Scientist: The surface to cover is the edge of a beta-sheet protein: a strand running from Val10 to Thr13, the exposed ring of Trp19, and loops around Ala27 and Pro36, with a further patch near Val110. The target is a WD40/YVTN/BNR-like repeat-containing protein from Deinococcus.
Target sequence: MVRERDGAGVFRTADGQDWTHLSDATAGASVLAAGPQPALYALDAQGLLVSPDGVTWTRRPDAPRGVHLDVHPDSGVLFLAGPDGAFRSTNQGRTWTSLALPEGARLIAVSPQNGDQLIAVGLSGAVYRSANGGGRWQ
Starting binder, a 64-residue minibinder: MKPEIYYLKDPKTKKIILTKDPKMKVTDKLIKNLEEKFKDDPEAQIAIKELKENGQIFAPKILQ

Backbone model:
Amino acid sequence: MVRERDGAGVFRTADGQDWTHLSDATAGASVLAAGPQPALYALDAQGLLVSPDGVTWTRRPDAPRGVHLDVHPDSGVLFLAGPDGAFRSTNQGRTWTSLALPEGARLIAVSPQNGDQLIAVGLSGAVYRSANGGGRWQ
Amino acid sequence: MKPEIYYLKDPKTKKIILTKDPKMKVTDKLIKNLEEKFKDDPEAQIAIKELKENGQIFAPKILQ
Repeated sequence: MVRERDGAGVFRTADGQDWTHLSDATAGASVLAAGPQPALYALDAQGLLVSPDGVTWTRRPDAPRGVHLDVHPDSGVLFLAGPDGAFRSTNQGRTWTSLALPEGARLIAVSPQNGDQLIAVGLSGAVYRSANGGGRWQ
Repeated sequence: MKPEIYYLKDPKTKKIILTKDPKMKVTDKLIKNLEEKFKDDPEAQIAIKELKENGQIFAPKILQ
């Protein structure tokens, strides 16, 4: 029994003033990100969820385990950091390419100005940089 | 269809995570409305400041 004032999950607004509750499906997620094709991404303890509108959420069962996610604002390319490394998807999380980071990652970020420029932080705390979209790390 | 702003509320931690559709334009009116709604939430204010300054909300700033 969940009251709307006590609701969790995802809300939306076009103006910052009038908010609509969309879904409880992502209530436990630790990451929320929006991509340029209308797609929302959430990470929870069971992995990656994707939604075209914030209302209907679909789990991506083949996504690697992730603790952090970034989305390029123009291309929509996803970058995922997790205990098994760093990964990239060009199709909204349906399939993934390993970026061959030498260890697991706790953070990944892509430059919004240059989609080939990445930073990853390993579980050791080491900082890795790439200038070619994760093909090679410093 | 329509570019919008979203937030996620975690019922355990009570944390708010804001994100913006990349195609939504940031106006002074939008920022003012967000600042008022989240005036008592320091983490949300950090995200709104990034939105105001950069037009986007980034993951933790490690890209300098």

Colleague: At the start, the binder's first strand pairs with the target's edge strand, its first helix sits by Trp19, and its C-terminal loop reaches Val110. Structures and binding outcomes alike are computed, not measured; plausible as they look, nobody knows whether any of these designs binds.

Scientist: Round one pairs two loop replacements, D21E and Q56N. Does the binder now bind the target more or less avidly?

Colleague: Less avidly, by prediction, so the start remains the running best. Asp21 only grazes the target's Ala34 and Gly35, and Gln56 its Pro73 and Pro112. The model can't place either new side chain reliably. Both replacements preserve charge or polarity and change only length, so the contacts don't explain the drop, nor can it be assigned to one of them.

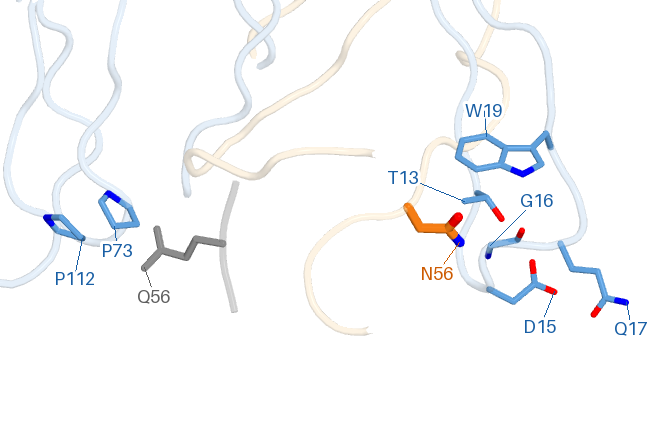
Close-up of Q56N, with the old side chain in gray, the new one in orange and target residues in blue, including Trp19, Pro73 and Pro112. These views use one predicted model apiece and draw its polar contacts as dashes; the text follows the consensus of the predictions, so the two can differ.

Scientist: Next, P11K and A59K together, both in loops. Affinity-enhancing, reducing or neutral?

Colleague: Affinity-enhancing, the model predicts, and both are carried forward. Residue 11 stays against the target's Ala8 and Ala27, but Lys11 adds a backbone-to-backbone hydrogen bond with Ala27. Ala59 merely brushes His68; Lys59 forms a salt bridge with Asp70, bonds to the backbone of Val110 and touches Pro112. Opposite charges probably help at Asp70, though the pair was never split.

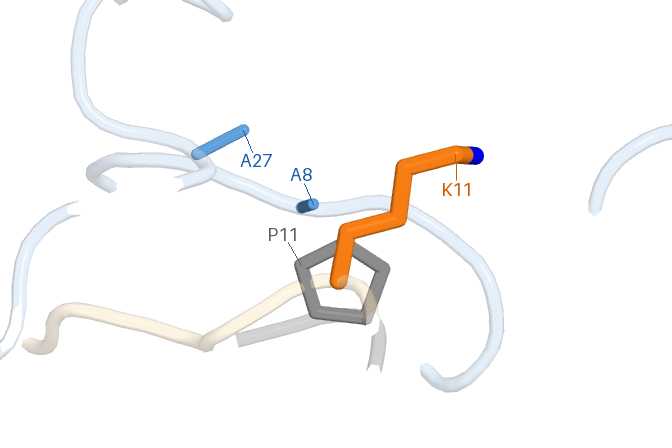
Close-up of P11K beside the target's Ala8 and Ala27.

Scientist: A labmate thinks L63I, in the C-terminal loop, binds more poorly than the running best. Is that true?

Colleague: No, predicted binding is comparable, and Leu63 stays. It rests on the target's Ala109, Val110 and Ile119, whereas Ile63 keeps no steady contact. Since both are oily and alike in size, the model may simply be giving this edge of the interface little weight.

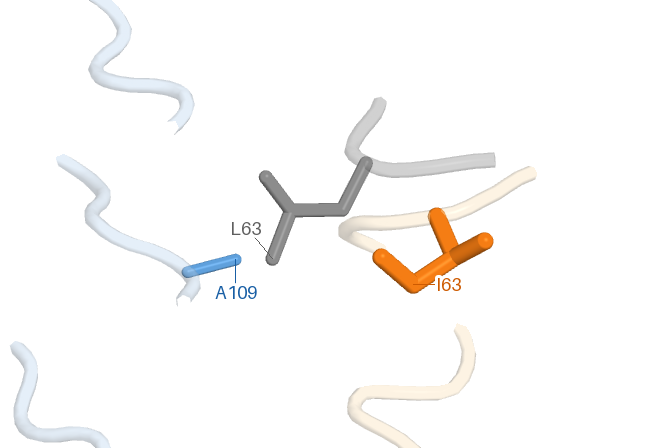
Close-up of L63I near the target's Ala109.

Scientist: Then D10R, at the end of the first strand, with L34D in the first helix. Does the pair improve complementarity?

Colleague: No, predicted binding worsens greatly, and neither is kept. Asp10 sits lightly by the loop from Ala27 to Ala29, while Leu34 covers the target's Gly16 and Trp19. Neither new side chain gets a dependable position. Putting a charge where Leu34 meets Trp19 is a likely problem, but the round can't separate it from D10R.

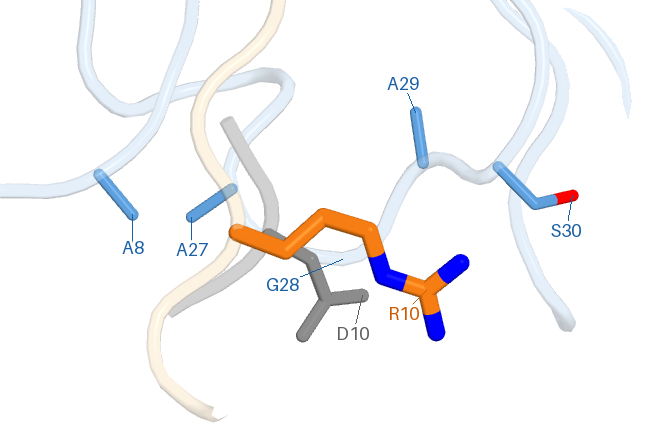
Close-up of D10R near the target's Ala8 and the loop from Ala27 to Ser30.

Scientist: Now I5P in the first strand and I17L in the second. More avid or less?

Colleague: Much less avid, according to the prediction, so the running best is unchanged. Ile5 pairs backbone to backbone with the target's Thr13, and Ile17 lies on Ser30. The model loses confidence in both positions. Proline has a poor backbone for strand pairing, which may matter here, but I17L came along too.

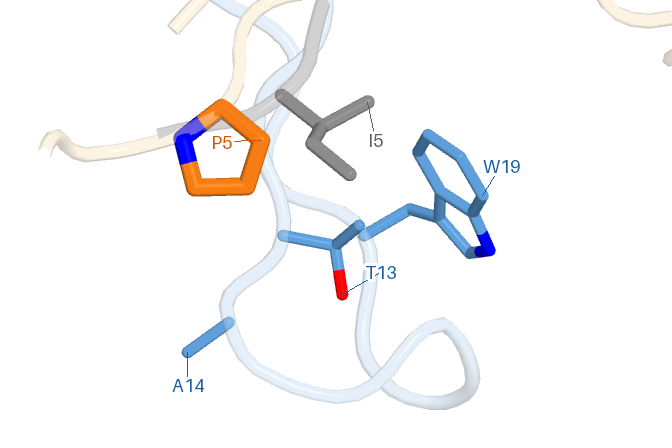
Close-up of I5P near the target's Thr13, Ala14 and Trp19.

Scientist: How would you categorise K59R, in the loop by Asp70?

Colleague: Affinity-neutral, as computed, and Lys59 is retained. Lysine has its salt bridge with the target's Asp70 and its bond to the backbone of Val110; arginine is left only skimming Asp70. Both carry a positive charge, which perhaps is most of what this acidic spot asks for.

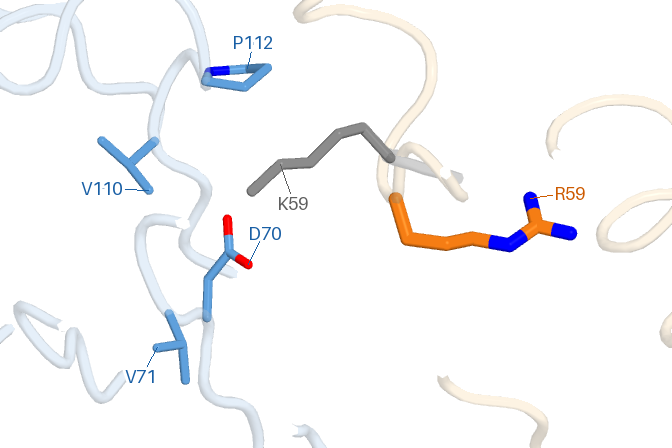
Close-up of K59R near the target's Asp70, Val71, Val110 and Pro112.

Scientist: Is it true that N33D, in the first helix, binds more poorly than the running best?

Colleague: Yes, far more poorly in the prediction, so Asn33 stays. Its side chain bonds to the backbone of the target's Asp15 and lies against Gly16 and Gln17. Asp33 has no trustworthy placement. The swap is nearly equal in size but adds a negative charge beside Asp15, so repulsion is a reasonable inference.

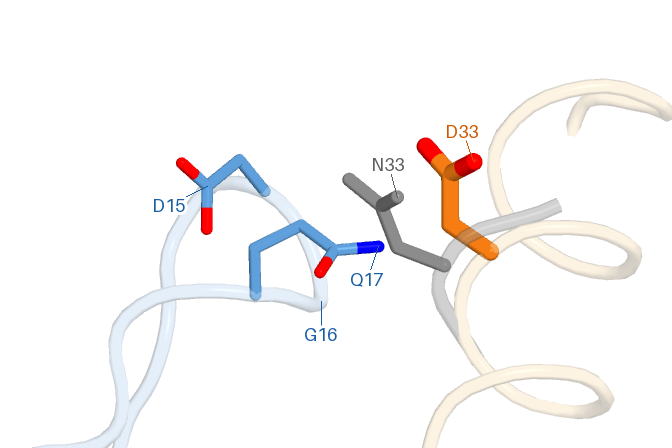
Close-up of N33D near the target's Asp15, Gly16 and Gln17.

Scientist: Does Y6E, in the first strand, improve complementarity with the target?

Colleague: No, it is predicted to worsen binding severely, and Tyr6 stays. The tyrosine sits among the target's Val10, Arg12, Leu22 and Leu40. The model finds no settled place for Glu6. A charged side chain probably pays heavily for entering such an oily setting, even with Arg12 close by.

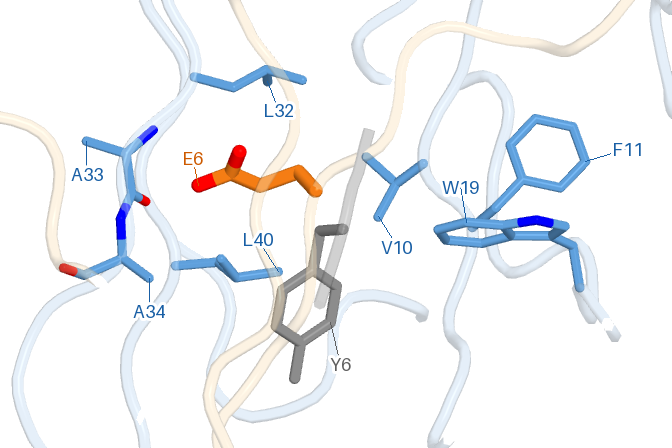
Close-up of Y6E among target residues including Val10, Phe11, Trp19 and Leu40.

Scientist: Take I5P alone, then. Does it make the binder more or less avid?

Colleague: Far less avid, the model says, and Ile5 remains. Again the backbone pairing with the target's Thr13 gives way to an uncertain placement. Proline at this strand position is therefore enough for a large predicted loss by itself, in keeping with its poor fit to strand pairing. What I17L does remains unknown.

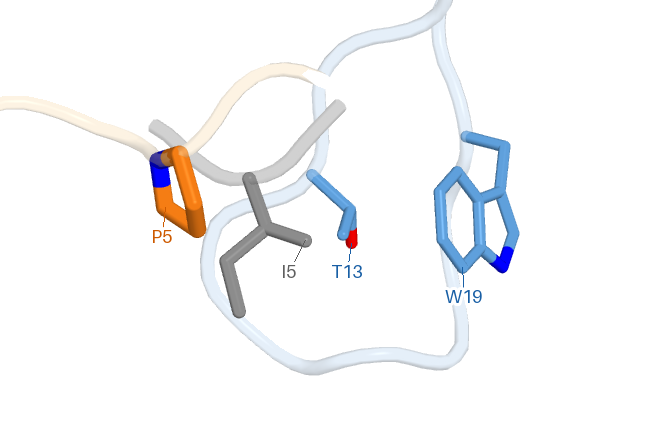
Close-up of I5P alone, near the target's Thr13 and Trp19.

Scientist: And K37H, on the helix facing Trp19: enhancing, reducing or neutral?

Colleague: Affinity-neutral, by prediction, so Lys37 is kept. In the running best it makes a salt bridge with the target's Glu4 and lies on Trp19. His37 still covers Trp19 and swaps the salt bridge for a hydrogen bond to Glu4. Keeping a polar partner for Glu4 may be why little changes.

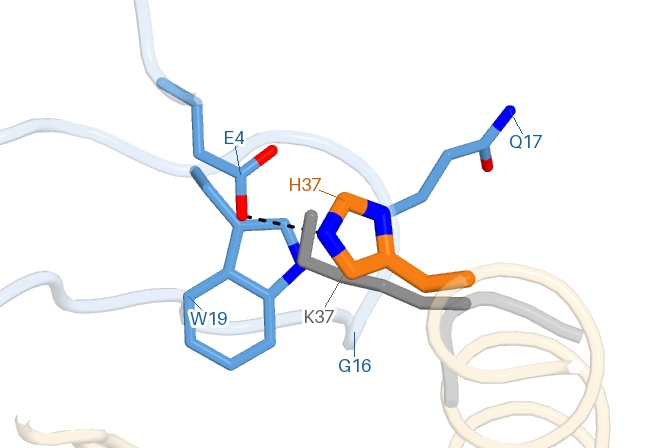
Close-up of K37H near the target's Glu4, Gly16, Gln17 and Trp19.

Scientist: Someone suggests that K9L, in the first strand, binds less well than the running best. Do you agree?

Colleague: I do; predicted binding is weaker, and Lys9 stays. Its side chain bonds to the backbone of the target's Arg5, while its own backbone pairs with Gly9. Leu9 keeps only the Gly9 pairing, and Lys11 loses its backbone bond with Ala27. An oily side chain can't replace the polar contact, which may be part of the cost.

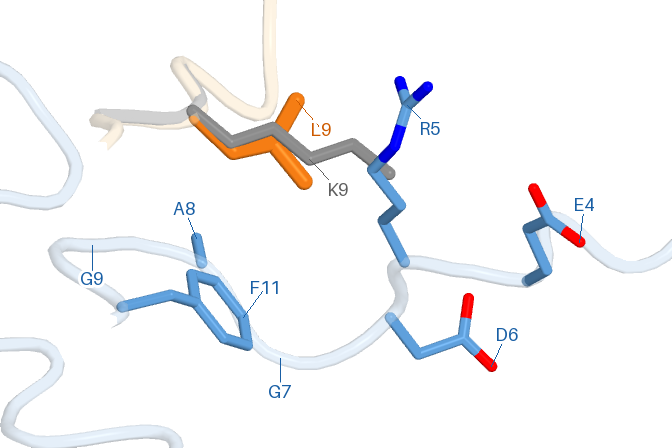
Close-up of K9L near the target's Glu4 to Gly9 and Phe11.

Scientist: Does E4G, in the loop before the strand, together with K9F improve the fit?

Colleague: No, predicted binding is about unchanged, and neither is adopted. The binder's Glu4 has a salt bridge with the target's Arg12, which Gly4 can't make. Phe9, like Leu9, keeps the Gly9 pairing but loses the bond to Arg5. Meanwhile the binder's Lys2 and Pro3 gain contacts with Arg12, which might compensate. The separate effects stay hidden.

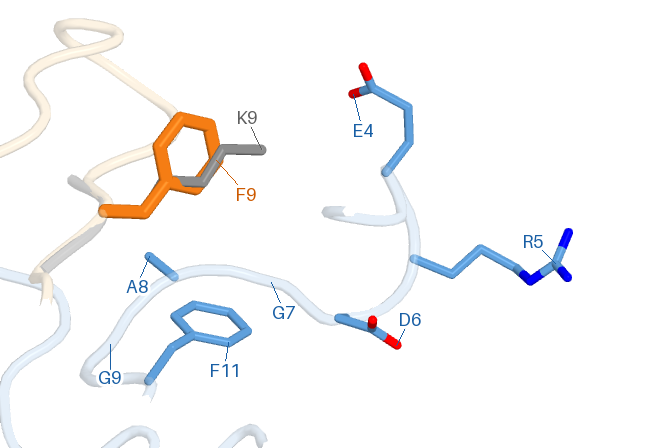
Close-up of K9F near the target's Glu4 to Gly9 and Phe11.

Scientist: Back to position 10, with D10N alone. More avidly or less?

Colleague: Much more avidly, it is predicted, so Asn10 joins the running best. Asp10 only grazes the loop, but the side chain of Asn10 bonds to the backbone of the target's Gly28 and Ala29. The two are almost the same size, so trading a charge for a neutral amide seems to suit this backbone-rich spot.

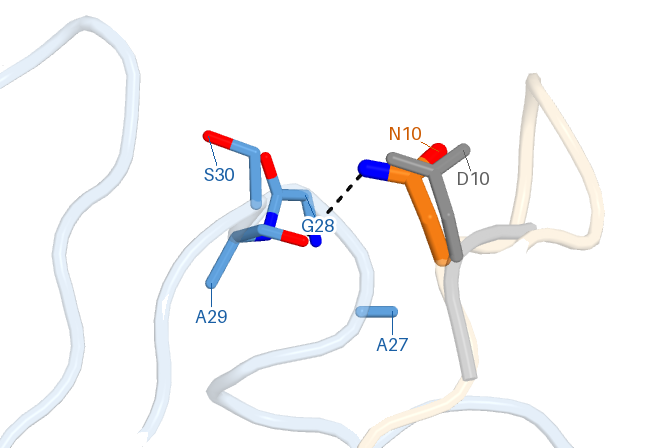
Close-up of D10N near the target's Ala27, Gly28, Ala29 and Ser30.

Scientist: Categorise N10T, at that same position.

Colleague: Strongly affinity-reducing, in the model's view; Asn10 stays. Thr10 loses the bonds to Gly28 and Ala29 and only skims the loop. The whole pose shifts, and the binder's Glu4 loses its salt bridge with the target's Arg12. Threonine is polar but shorter and has no amide, so polarity alone seems insufficient.

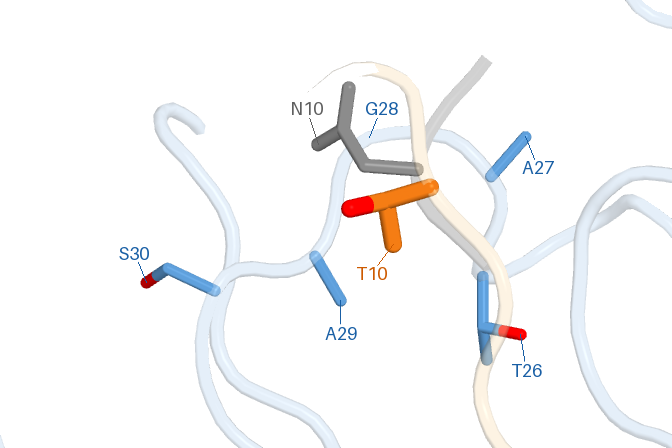
Close-up of N10T near the target's loop from Thr26 to Ser30.

Scientist: Is it true that E4W plus Y7W, in the loop and first strand, binds more poorly than the running best?

Colleague: Yes, the prediction is weaker binding, and both are dropped. Trp4 still touches the target's Arg12 but loses the salt bridge. Trp7 keeps its backbone pairing with Phe11 and its contact with Trp19, yet Tyr7's hydrogen bond to the target's Glu4 goes. Lost polar contacts may contribute; which replacement matters more is unresolved.

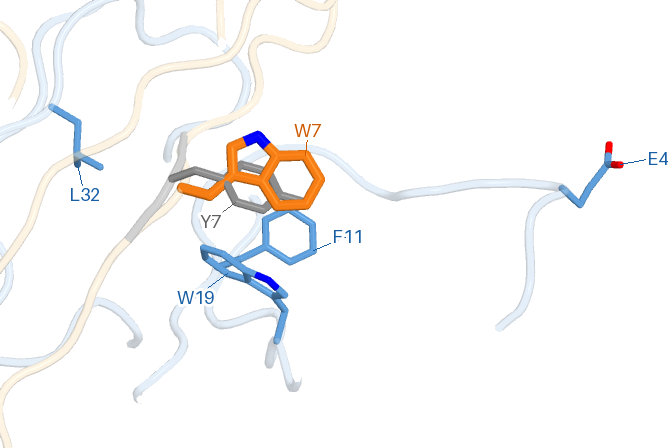
Close-up of Y7W near the target's Glu4, Phe11, Trp19 and Leu32.

Scientist: Does I5F, in the first strand, improve complementarity?

Colleague: Yes, predicted binding improves, and Phe5 is carried forward. The backbone pairing with the target's Thr13 survives, and the larger aromatic side chain also reaches Trp19. That ring-to-ring contact plausibly outweighs the contacts lost from the helix, Leu34 with Gly16 and Phe38 with Trp19.

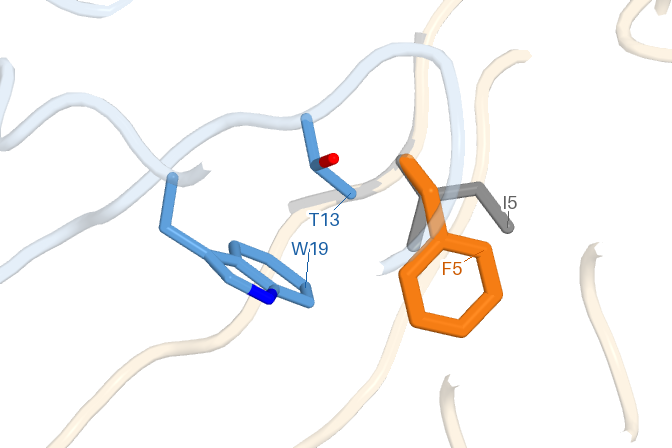
Close-up of I5F near the target's Thr13 and Trp19.

Scientist: And Y7L, two residues along that strand: more avid or less?

Colleague: Far less avid, as predicted, so Tyr7 stays. Leu7 still pairs with the target's Phe11 and touches Glu4, Phe11 and Trp19, so the listed contacts don't account for so large a drop. Losing the aromatic ring beside Trp19 is one possible reason.

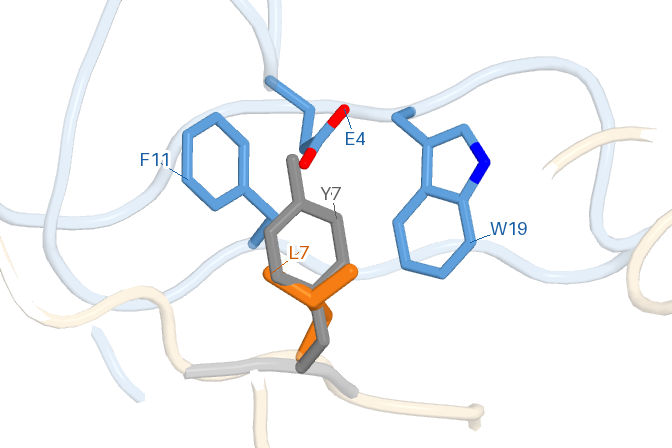
Close-up of Y7L near the target's Glu4, Phe11 and Trp19.

Scientist: Where does that leave the design?

Colleague: The overall best carries I5F, D10N, P11K and A59K, and is predicted to bind far better than the start.
Final binder: MKPEFYYLKNKKTKKIILTKDPKMKVTDKLIKNLEEKFKDDPEAQIAIKELKENGQIFKPKILQ

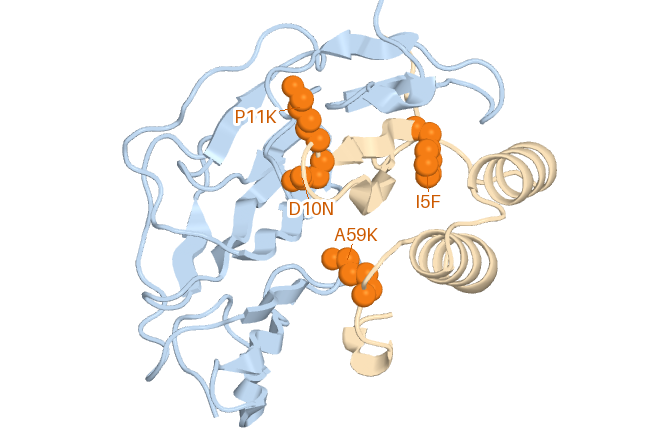
The whole final complex, with the target in pale blue, the binder in pale orange and the side chains that differ from the start as orange spheres.

Scientist: So what does this target want from a binder?

Colleague: The predictions favor a first strand that pairs with the target's edge strand and carries the right side chains. Position 5 favors a large aromatic near Trp19 and rules out proline. Position 6 wants tyrosine rather than a negative charge among Val10, Leu22 and Leu40. Position 7 favors tyrosine over leucine; tryptophan is unsettled, having been tried only alongside E4W. Position 10 wants asparagine's neutral amide for the backbone of Gly28 and Ala29, not aspartate or threonine.

Scientist: And beyond those?

Colleague: On the helix, keep Asn33 by Asp15 and avoid a negative charge there. Position 37 tolerates lysine or histidine over Trp19. Lysine beats leucine at position 9, but phenylalanine came out even when paired with E4G, so that rule is soft. Lysine at 11 and a positive charge at 59, near Asp70, look favorable, though their gains arrived together. Position 63 accepts leucine or isoleucine. Avoid judging by contact lists alone: L63I loses contacts at little predicted cost, while Y7L keeps most of its own and falls far.